Point mutations in a minibinder against a DUF4885 domain-containing protein

The target is a DUF4885 domain-containing protein from Eubacteriales.

Target sequence: MATYGTLNEAELEVVNNVKRPQQLGNIGESGSNSVYSYDGVKQASEYLQSQGVPRVYRKQILESFNVETIKLQTAGDSTYGLRFYGGNANTEGRYLFETFSPLTNRQNLALPYEWNRMTGIQQFQVRSGTIMITGKTAAQKSFGSQYIGGANQWYINNLEDLIKCH

Starting minibinder sequence: SKEKEAYRAAWKLLTLAALLKNEDELPKESKKDAKEIKRELKERERKTKRKIKSFSPEQKKIVREKLKEWKEEYGLEQLQKYLN

Computed backbone of the complex, before any changes:
Amino acid sequence: MATYGTLNEAELEVVNNVKRPQQLGNIGESGSNSVYSYDGVKQASEYLQSQGVPRVYRKQILESFNVETIKLQTAGDSTYGLRFYGGNANTEGRYLFETFSPLTNRQNLALPYEWNRMTGIQQFQVRSGTIMITGKTAAQKSFGSQYIGGANQWYINNLEDLIKCH
Amino acid sequence: SKEKEAYRAAWKLLTLAALLKNEDELPKESKKDAKEIKRELKERERKTKRKIKSFSPEQKKIVREKLKEWKEEYGLEQLQKYLN
């Protein structure tokens, strides 16, 4: 059950061979944040499950975010996102960044060259009413300490909800 | 329309500025590919500048206004090279 259409840069190195933290598989309480819940993680996990996403890929998707920042949001009438593409990262893909900013770079989007050659940028309008998983990108320390994450990332499960602009 | 053409050219410069800024993060074994990618991005930048040079005064104004707006709105100092 490895078919998810086009895999983006966050998915390429992890699909079949990367060990996953057991902590994410047991969604629940965390240490010093026992007053805070992982409601967003739970909601996103349940959403992905309702969409037929296999457990392996649900974990991979959720782990691409800083888990404490995960939320479900619904796209409005004027929701636009951006995507770097190139090499193994196809133009059409499920991961978007929110806007141009000083954080739209390899380090903060946590995009190693192996995943994304960054030869182009595509803008998409997200179809109104689409449920999106949003949050901050997780660090990708295994590729280098410079990949610190922290940029705003969106995940859209169905590519048909992305309308190319330009 | 001529306005859409000007907007698209400005958009191309915006995307190229962002792409060119990110090129220096490549690993050592990818340096040959990085040079080729940078050359291609620079050629696209040159072609876009040449097209803008041929634009009408009104089209050039649109390009300059959008680039100035985006530089300020997005905090993208690398766009300044197109406004000098």

All structures and outcomes described here come from computed predictions of the interface, not from measurements.

In the first step, S30Y, the modelled interface improves. Ser30, in the binder's second helix, lies against target Tyr113. The tyrosine keeps that contact and also reaches target Glu114, so the gain probably comes from the ring covering surface that serine is too short to reach. The S30Y variant becomes the working design.

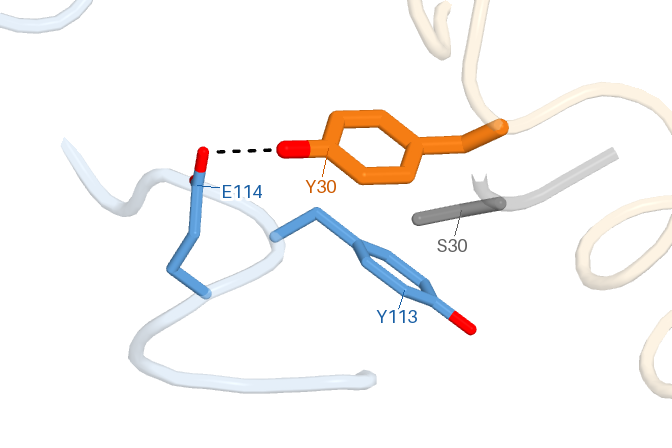
S30Y beside target Tyr113 and Glu114, with the old side chain in gray, the new one in orange and target residues in blue. These views use one predicted model apiece and draw its polar contacts as dashes; some don't hold up in repeat predictions, and the text doesn't count them.

L19R, in the first helix, gives a far poorer predicted binder. Leu19 nestles among target Phe84, Met118, Thr119, Gly120 and Ile121, a largely nonpolar patch. The arginine variant cannot be placed reliably on the target, so its contacts are unknown, but burying a long, charged side chain here is likely to be costly. Leu19 is retained.

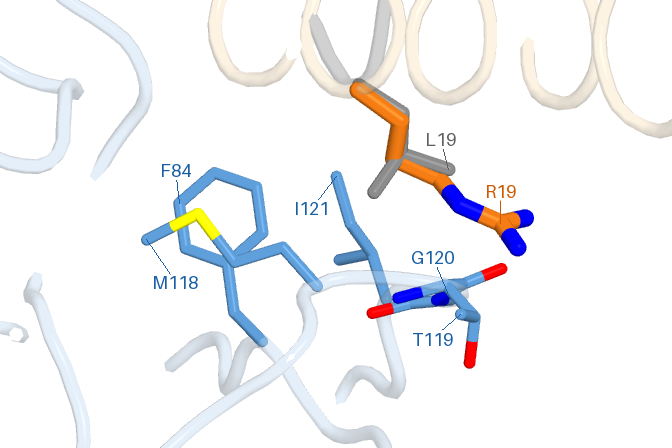
L19R, laid onto the working design's pose, with target Phe84, Met118, Thr119, Gly120 and Ile121.

Y74W, in the third helix, is predicted to be neutral. Tyrosine and tryptophan both rest against target Phe100, and the larger ring picks up no further partner. Either aromatic side chain seems able to cover this phenylalanine, and the working design keeps Tyr74.

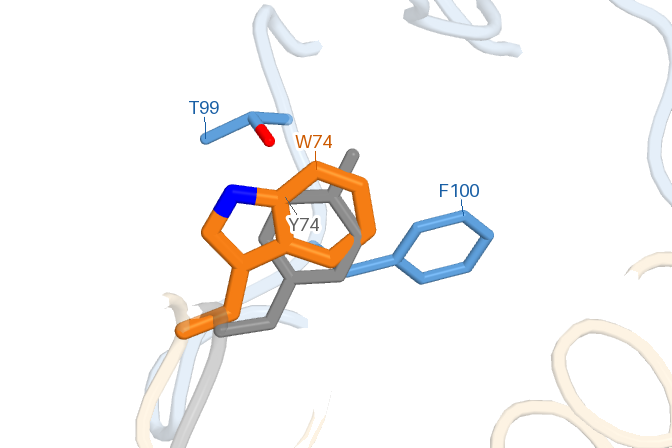
Y74W with target Thr99 and Phe100.

With I37E, in the second helix, computed binding stays about level. Ile37 contacts target Tyr113, Arg117 and Thr119. Glutamate remains against Arg117 and Thr119, forming a salt bridge to the arginine and a hydrogen bond to Tyr113. Elsewhere, binder Ala34 meets target Tyr113, while binder Asn22 loses its hydrogen bond to the backbone of target Arg106. That loss, together with the cost of stripping water from a carboxylate, may cancel the new interactions. The mutation is not kept.

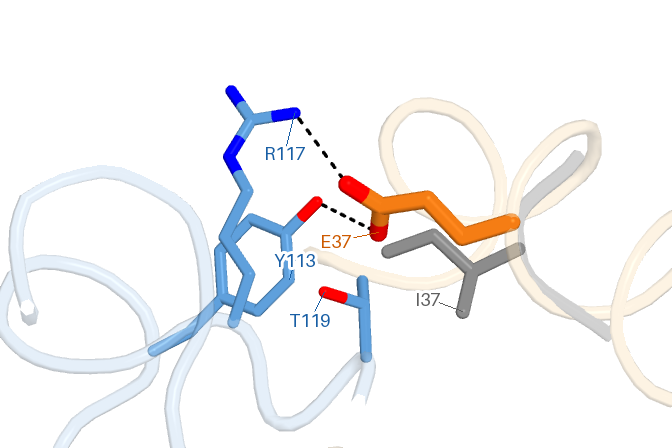
I37E with target Tyr113, Arg117 and Thr119.

L26W, in the loop between the first two helices, leaves the modelled interface about as good as before. Leu26 touches target Arg106 and Tyr113, whereas tryptophan touches Tyr113 and Arg117, and binder Tyr30 now meets that arginine too. The bulkier residue appears to trade one arginine neighbour for another without net benefit, and Leu26 stays.

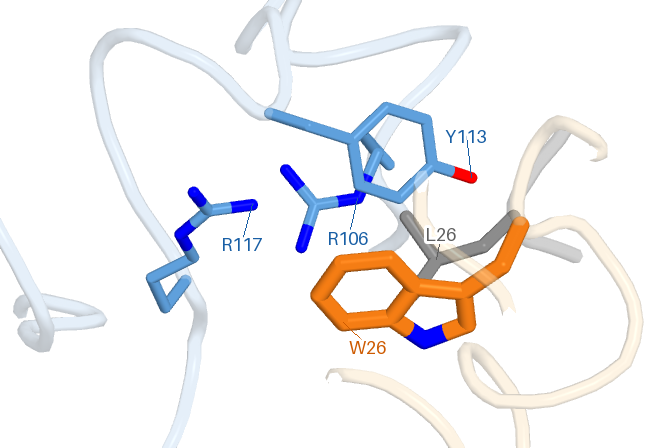
L26W with target Arg106, Tyr113 and Arg117.

L41G is predicted to destabilize the complex. Leu41, in the second helix, only grazes target Thr119, and glycine makes no consistent contact with the target. So small a loss hardly explains the result. A plausible cause lies within the binder, since glycine is a poor helix former and could loosen the helix that presents Tyr30, Ile37 and Arg44. The leucine is retained.

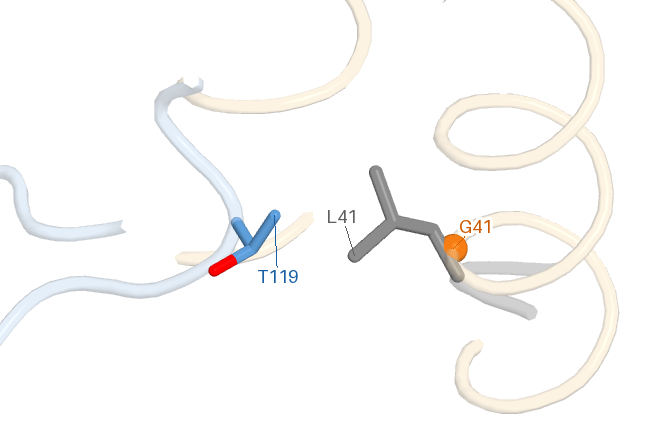
L41G with target Thr119.

Computed binding goes down with D33M, also in the second helix. Asp33 forms a salt bridge with target Arg117 in the starting model, although in the working design it only brushes that residue and target Tyr113. Methionine settles against Tyr113, which also gains a hydrogen bond from binder Glu23. These added contacts do not account for the decline, which may instead reflect the removal of a negative charge near the arginine. Asp33 stays.

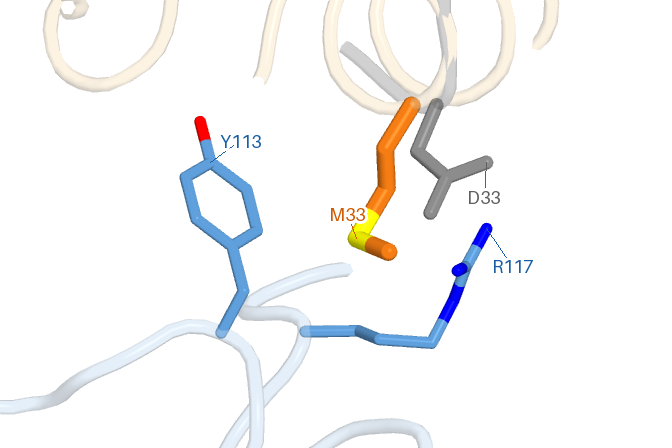
D33M with target Tyr113 and Arg117, the old binder being laid onto the new pose.

The modelled interface deteriorates sharply with L19Y. Leucine's contacts with target Phe84 and the stretch from Met118 to Ile121 give way to a model with no dependable binding position. Tyrosine is uncharged, so charge cannot be the only difficulty at this site, and its bulk or its hydroxyl may be hard to accommodate. The mutation is discarded.

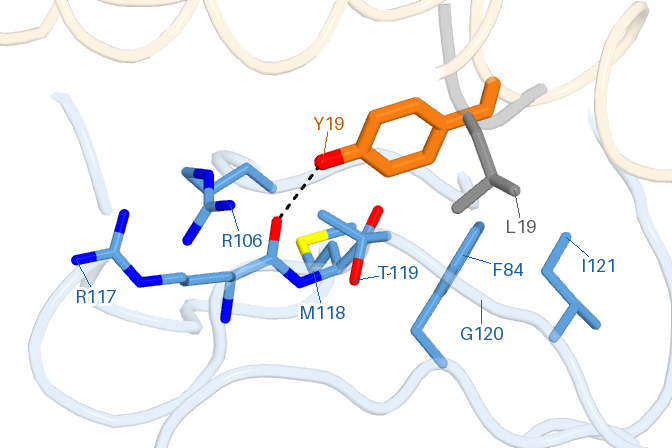
L19Y with target Phe84, Arg106, Arg117, Met118, Thr119, Gly120 and Ile121.

L19F is predicted to be strongly deleterious. Here too the binder finds no trustworthy placement, leaving nothing to compare with leucine's fit among target Phe84, Met118 and Ile121. Because phenylalanine is nonpolar, the result suggests that hydrophobicity is not enough and that the site prefers a compact, branched side chain to a broad, flat ring. The working design is unchanged.

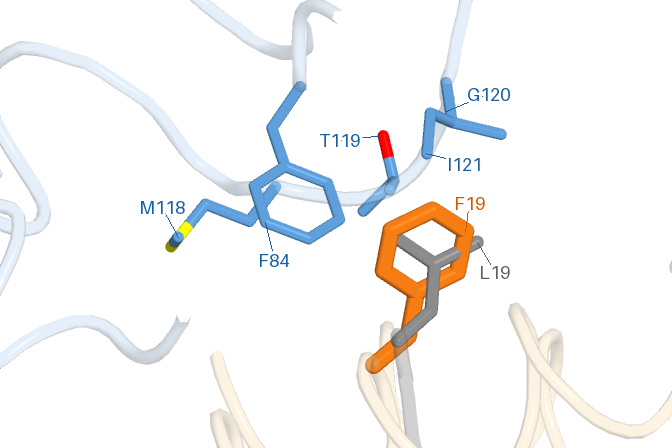
L19F with target Phe84, Met118, Thr119, Gly120 and Ile121.

E25F, at the end of the first helix, yields neither a better nor a poorer predicted binder. Glu25 makes only glancing contact with target Gln107, and phenylalanine lies against it more fully. A ring laid on a polar glutamine probably buries too little nonpolar surface to matter, and Glu25 is kept.

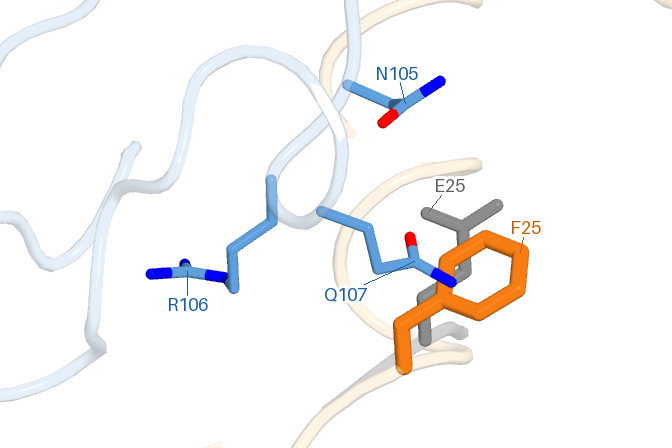
E25F with target Asn105, Arg106 and Gln107.

L26D has little effect on computed binding. Where leucine simply leans on target Arg106 and Tyr113, aspartate forms a salt bridge with Arg106 and hydrogen bonds with Gln107 and Tyr113, while still touching the tyrosine. Binder Glu23 also engages target Tyr113 and binder Tyr7 meets target His166, but binder Leu76 parts from target Ser101. Since leucine, tryptophan and aspartate fare alike, this loop position appears tolerant, perhaps because it remains partly in water. The mutation is not carried forward.

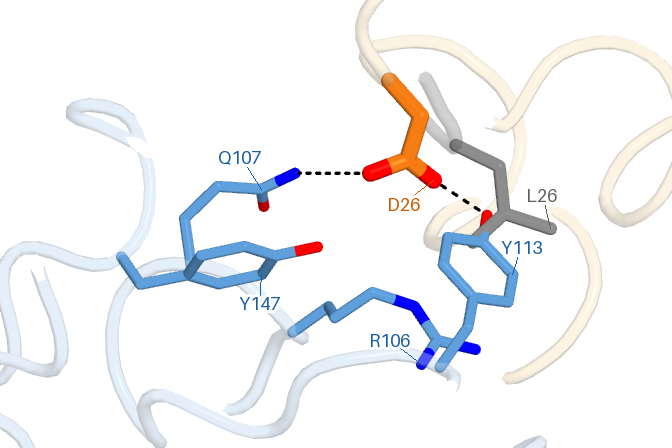
L26D with target Arg106, Gln107, Tyr113 and Tyr147.

T15K, in the first helix, produces a better predicted binder. Threonine and lysine both lie against target Ile121, so the contacts at this step offer no clear explanation. Lysine's long hydrocarbon stem may cover the isoleucine better, and lysine generally suits a helix better than the beta-branched threonine does. T15K joins S30Y in the working design.

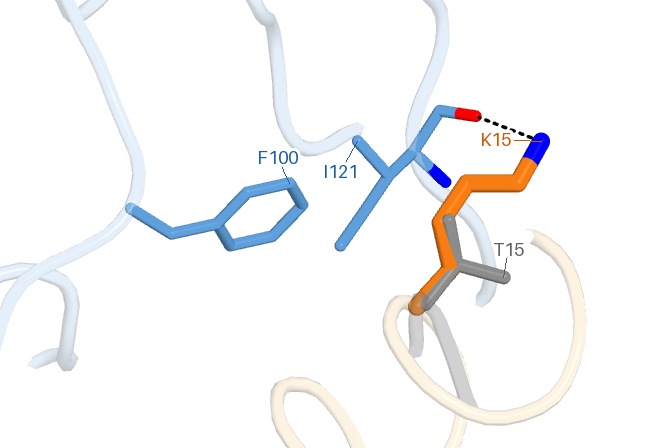
T15K with target Phe100 and Ile121.

W11F, one helical turn earlier, is predicted to be neutral. Tryptophan spans target Leu82, Phe100 and Gln123, while the smaller phenylalanine gives up Leu82 and the binder shifts on the target. Among the resulting changes, binder Tyr30 gains a hydrogen bond to target Glu114, the backbone of binder Glu25 loses one to target Gln146, and binder Ile37 leaves target Arg117. The gains and losses seem to balance, and Trp11 is retained.

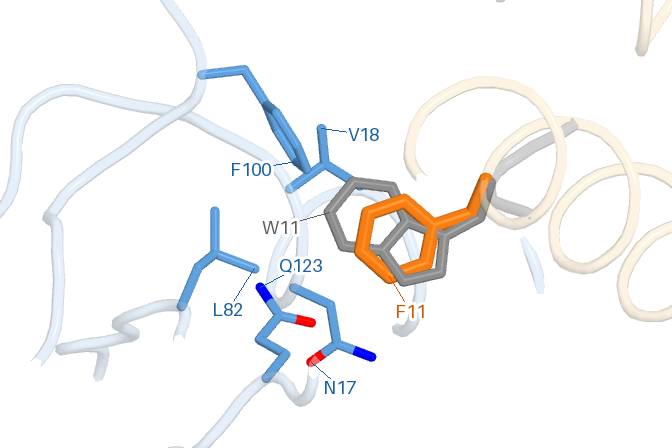
W11F with target Asn17, Val18, Leu82, Phe100 and Gln123, the old binder being laid onto the new pose.

A18V is predicted to stabilize the complex. Ala18, next to Leu19 in the first helix, reaches only target Phe100, whereas valine also reaches Phe84 and Ile121. Its extra methyl groups probably fill spare room among these nonpolar side chains. Nearby, binder Asn22 gains a hydrogen bond to the backbone of target Thr104 and moves its packing from target Arg106 to Asn105. Binder Leu26 meets target Arg106, and the backbone hydrogen bond from binder Glu25 to target Gln146 is lost. A18V is added to the working design.

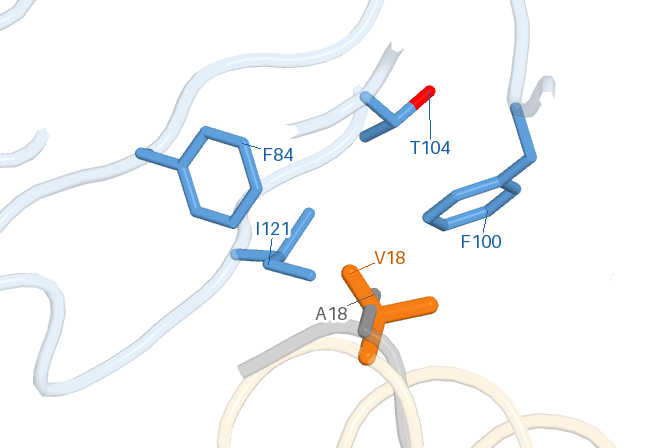
A18V with target Phe84, Phe100, Thr104 and Ile121.

With N22W, the modelled interface deteriorates. Asn22, in the first helix, hydrogen bonds to the backbone of target Thr104 and Arg106 and sits against Asn105 and Met118. Tryptophan keeps only the Met118 contact. A small amide that both donates and accepts hydrogen bonds appears to suit this stretch of backbone better than a large ring does, and Asn22 stays.

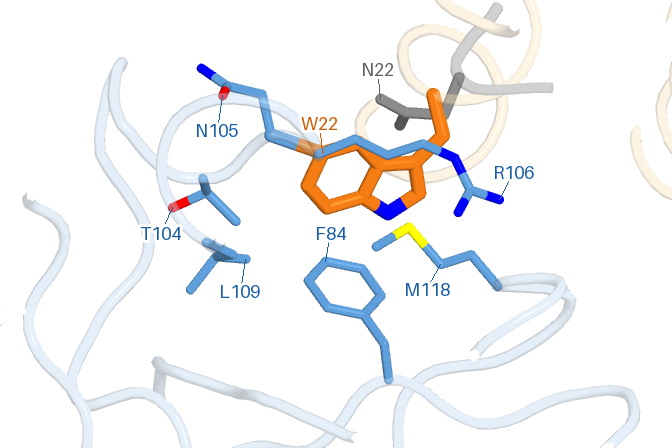
N22W with target Phe84, Thr104, Asn105, Arg106, Leu109 and Met118.

Computed binding goes down steeply with L19H. Histidine occupies leucine's site, touching target Phe84, Thr119, Gly120 and Ile121, but replaces the packing against Met118 with a hydrogen bond to its backbone. Its neighbours lose ground: binder Lys15 and Asn22 no longer hydrogen bond to the backbone of target Ile121 and Thr104, respectively, and binder Val18 separates from target Ile121. The polar ring probably fits poorly and disturbs the surrounding helix face, in keeping with a site selective for both shape and nonpolar character. Leu19 is retained.

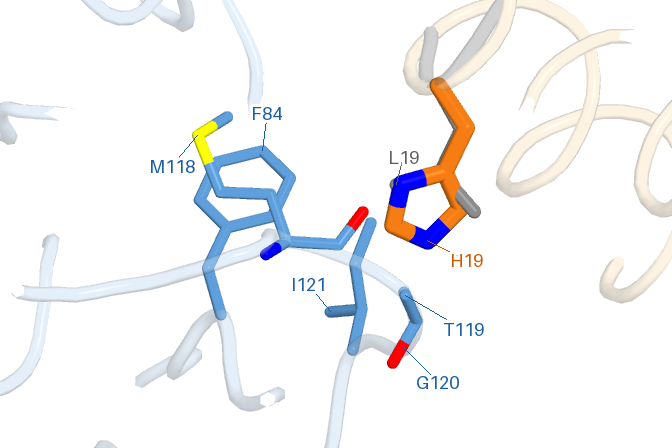
L19H with target Phe84, Met118, Thr119, Gly120 and Ile121, the old binder being laid onto the new pose.

The best design of the series is S30Y+T15K+A18V. It is a far better predicted binder than the starting design, and its interface is modelled with confidence.

Final sequence: SKEKEAYRAAWKLLKLAVLLKNEDELPKEYKKDAKEIKRELKERERKTKRKIKSFSPEQKKIVREKLKEWKEEYGLEQLQKYLN

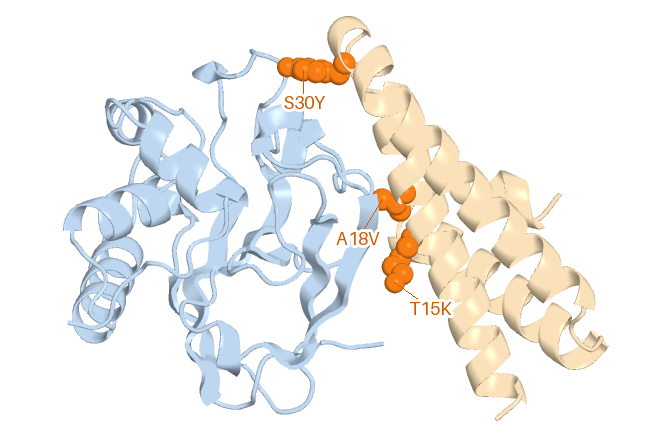
The whole final complex, with the target in pale blue, the binder in pale orange and the side chains of S30Y+T15K+A18V as orange spheres.

Against this target, the predictions favor a binder whose first helix fits closely onto the nonpolar surface formed by target Phe84, Phe100, Met118 and Ile121. Binder position 19 is the most sensitive of those tested, with leucine far ahead of arginine, tyrosine, phenylalanine and histidine. Around it, the models prefer valine to alanine at 18, lysine to threonine at 15, and a backbone-bonding asparagine to tryptophan at 22. Binder positions 11 and 74 accept either of the aromatic residues tried at each, and they cover target Phe100 together with binder Leu14 and Leu76. Those leucines are untested, as is binder Arg44, which hydrogen bonds to the backbone of target Thr119.

On the second helix, the predictions favor a tyrosine at position 30 that spans target Tyr113 and Glu114, hydrogen bonding to the latter in the final model. They argue against methionine in place of binder Asp33 and glycine in place of binder Leu41, even though the original residues make little direct contact. Binder positions 25, 26 and 37 tolerate the changes tried, but neither added bulk nor new salt bridges there raise computed binding.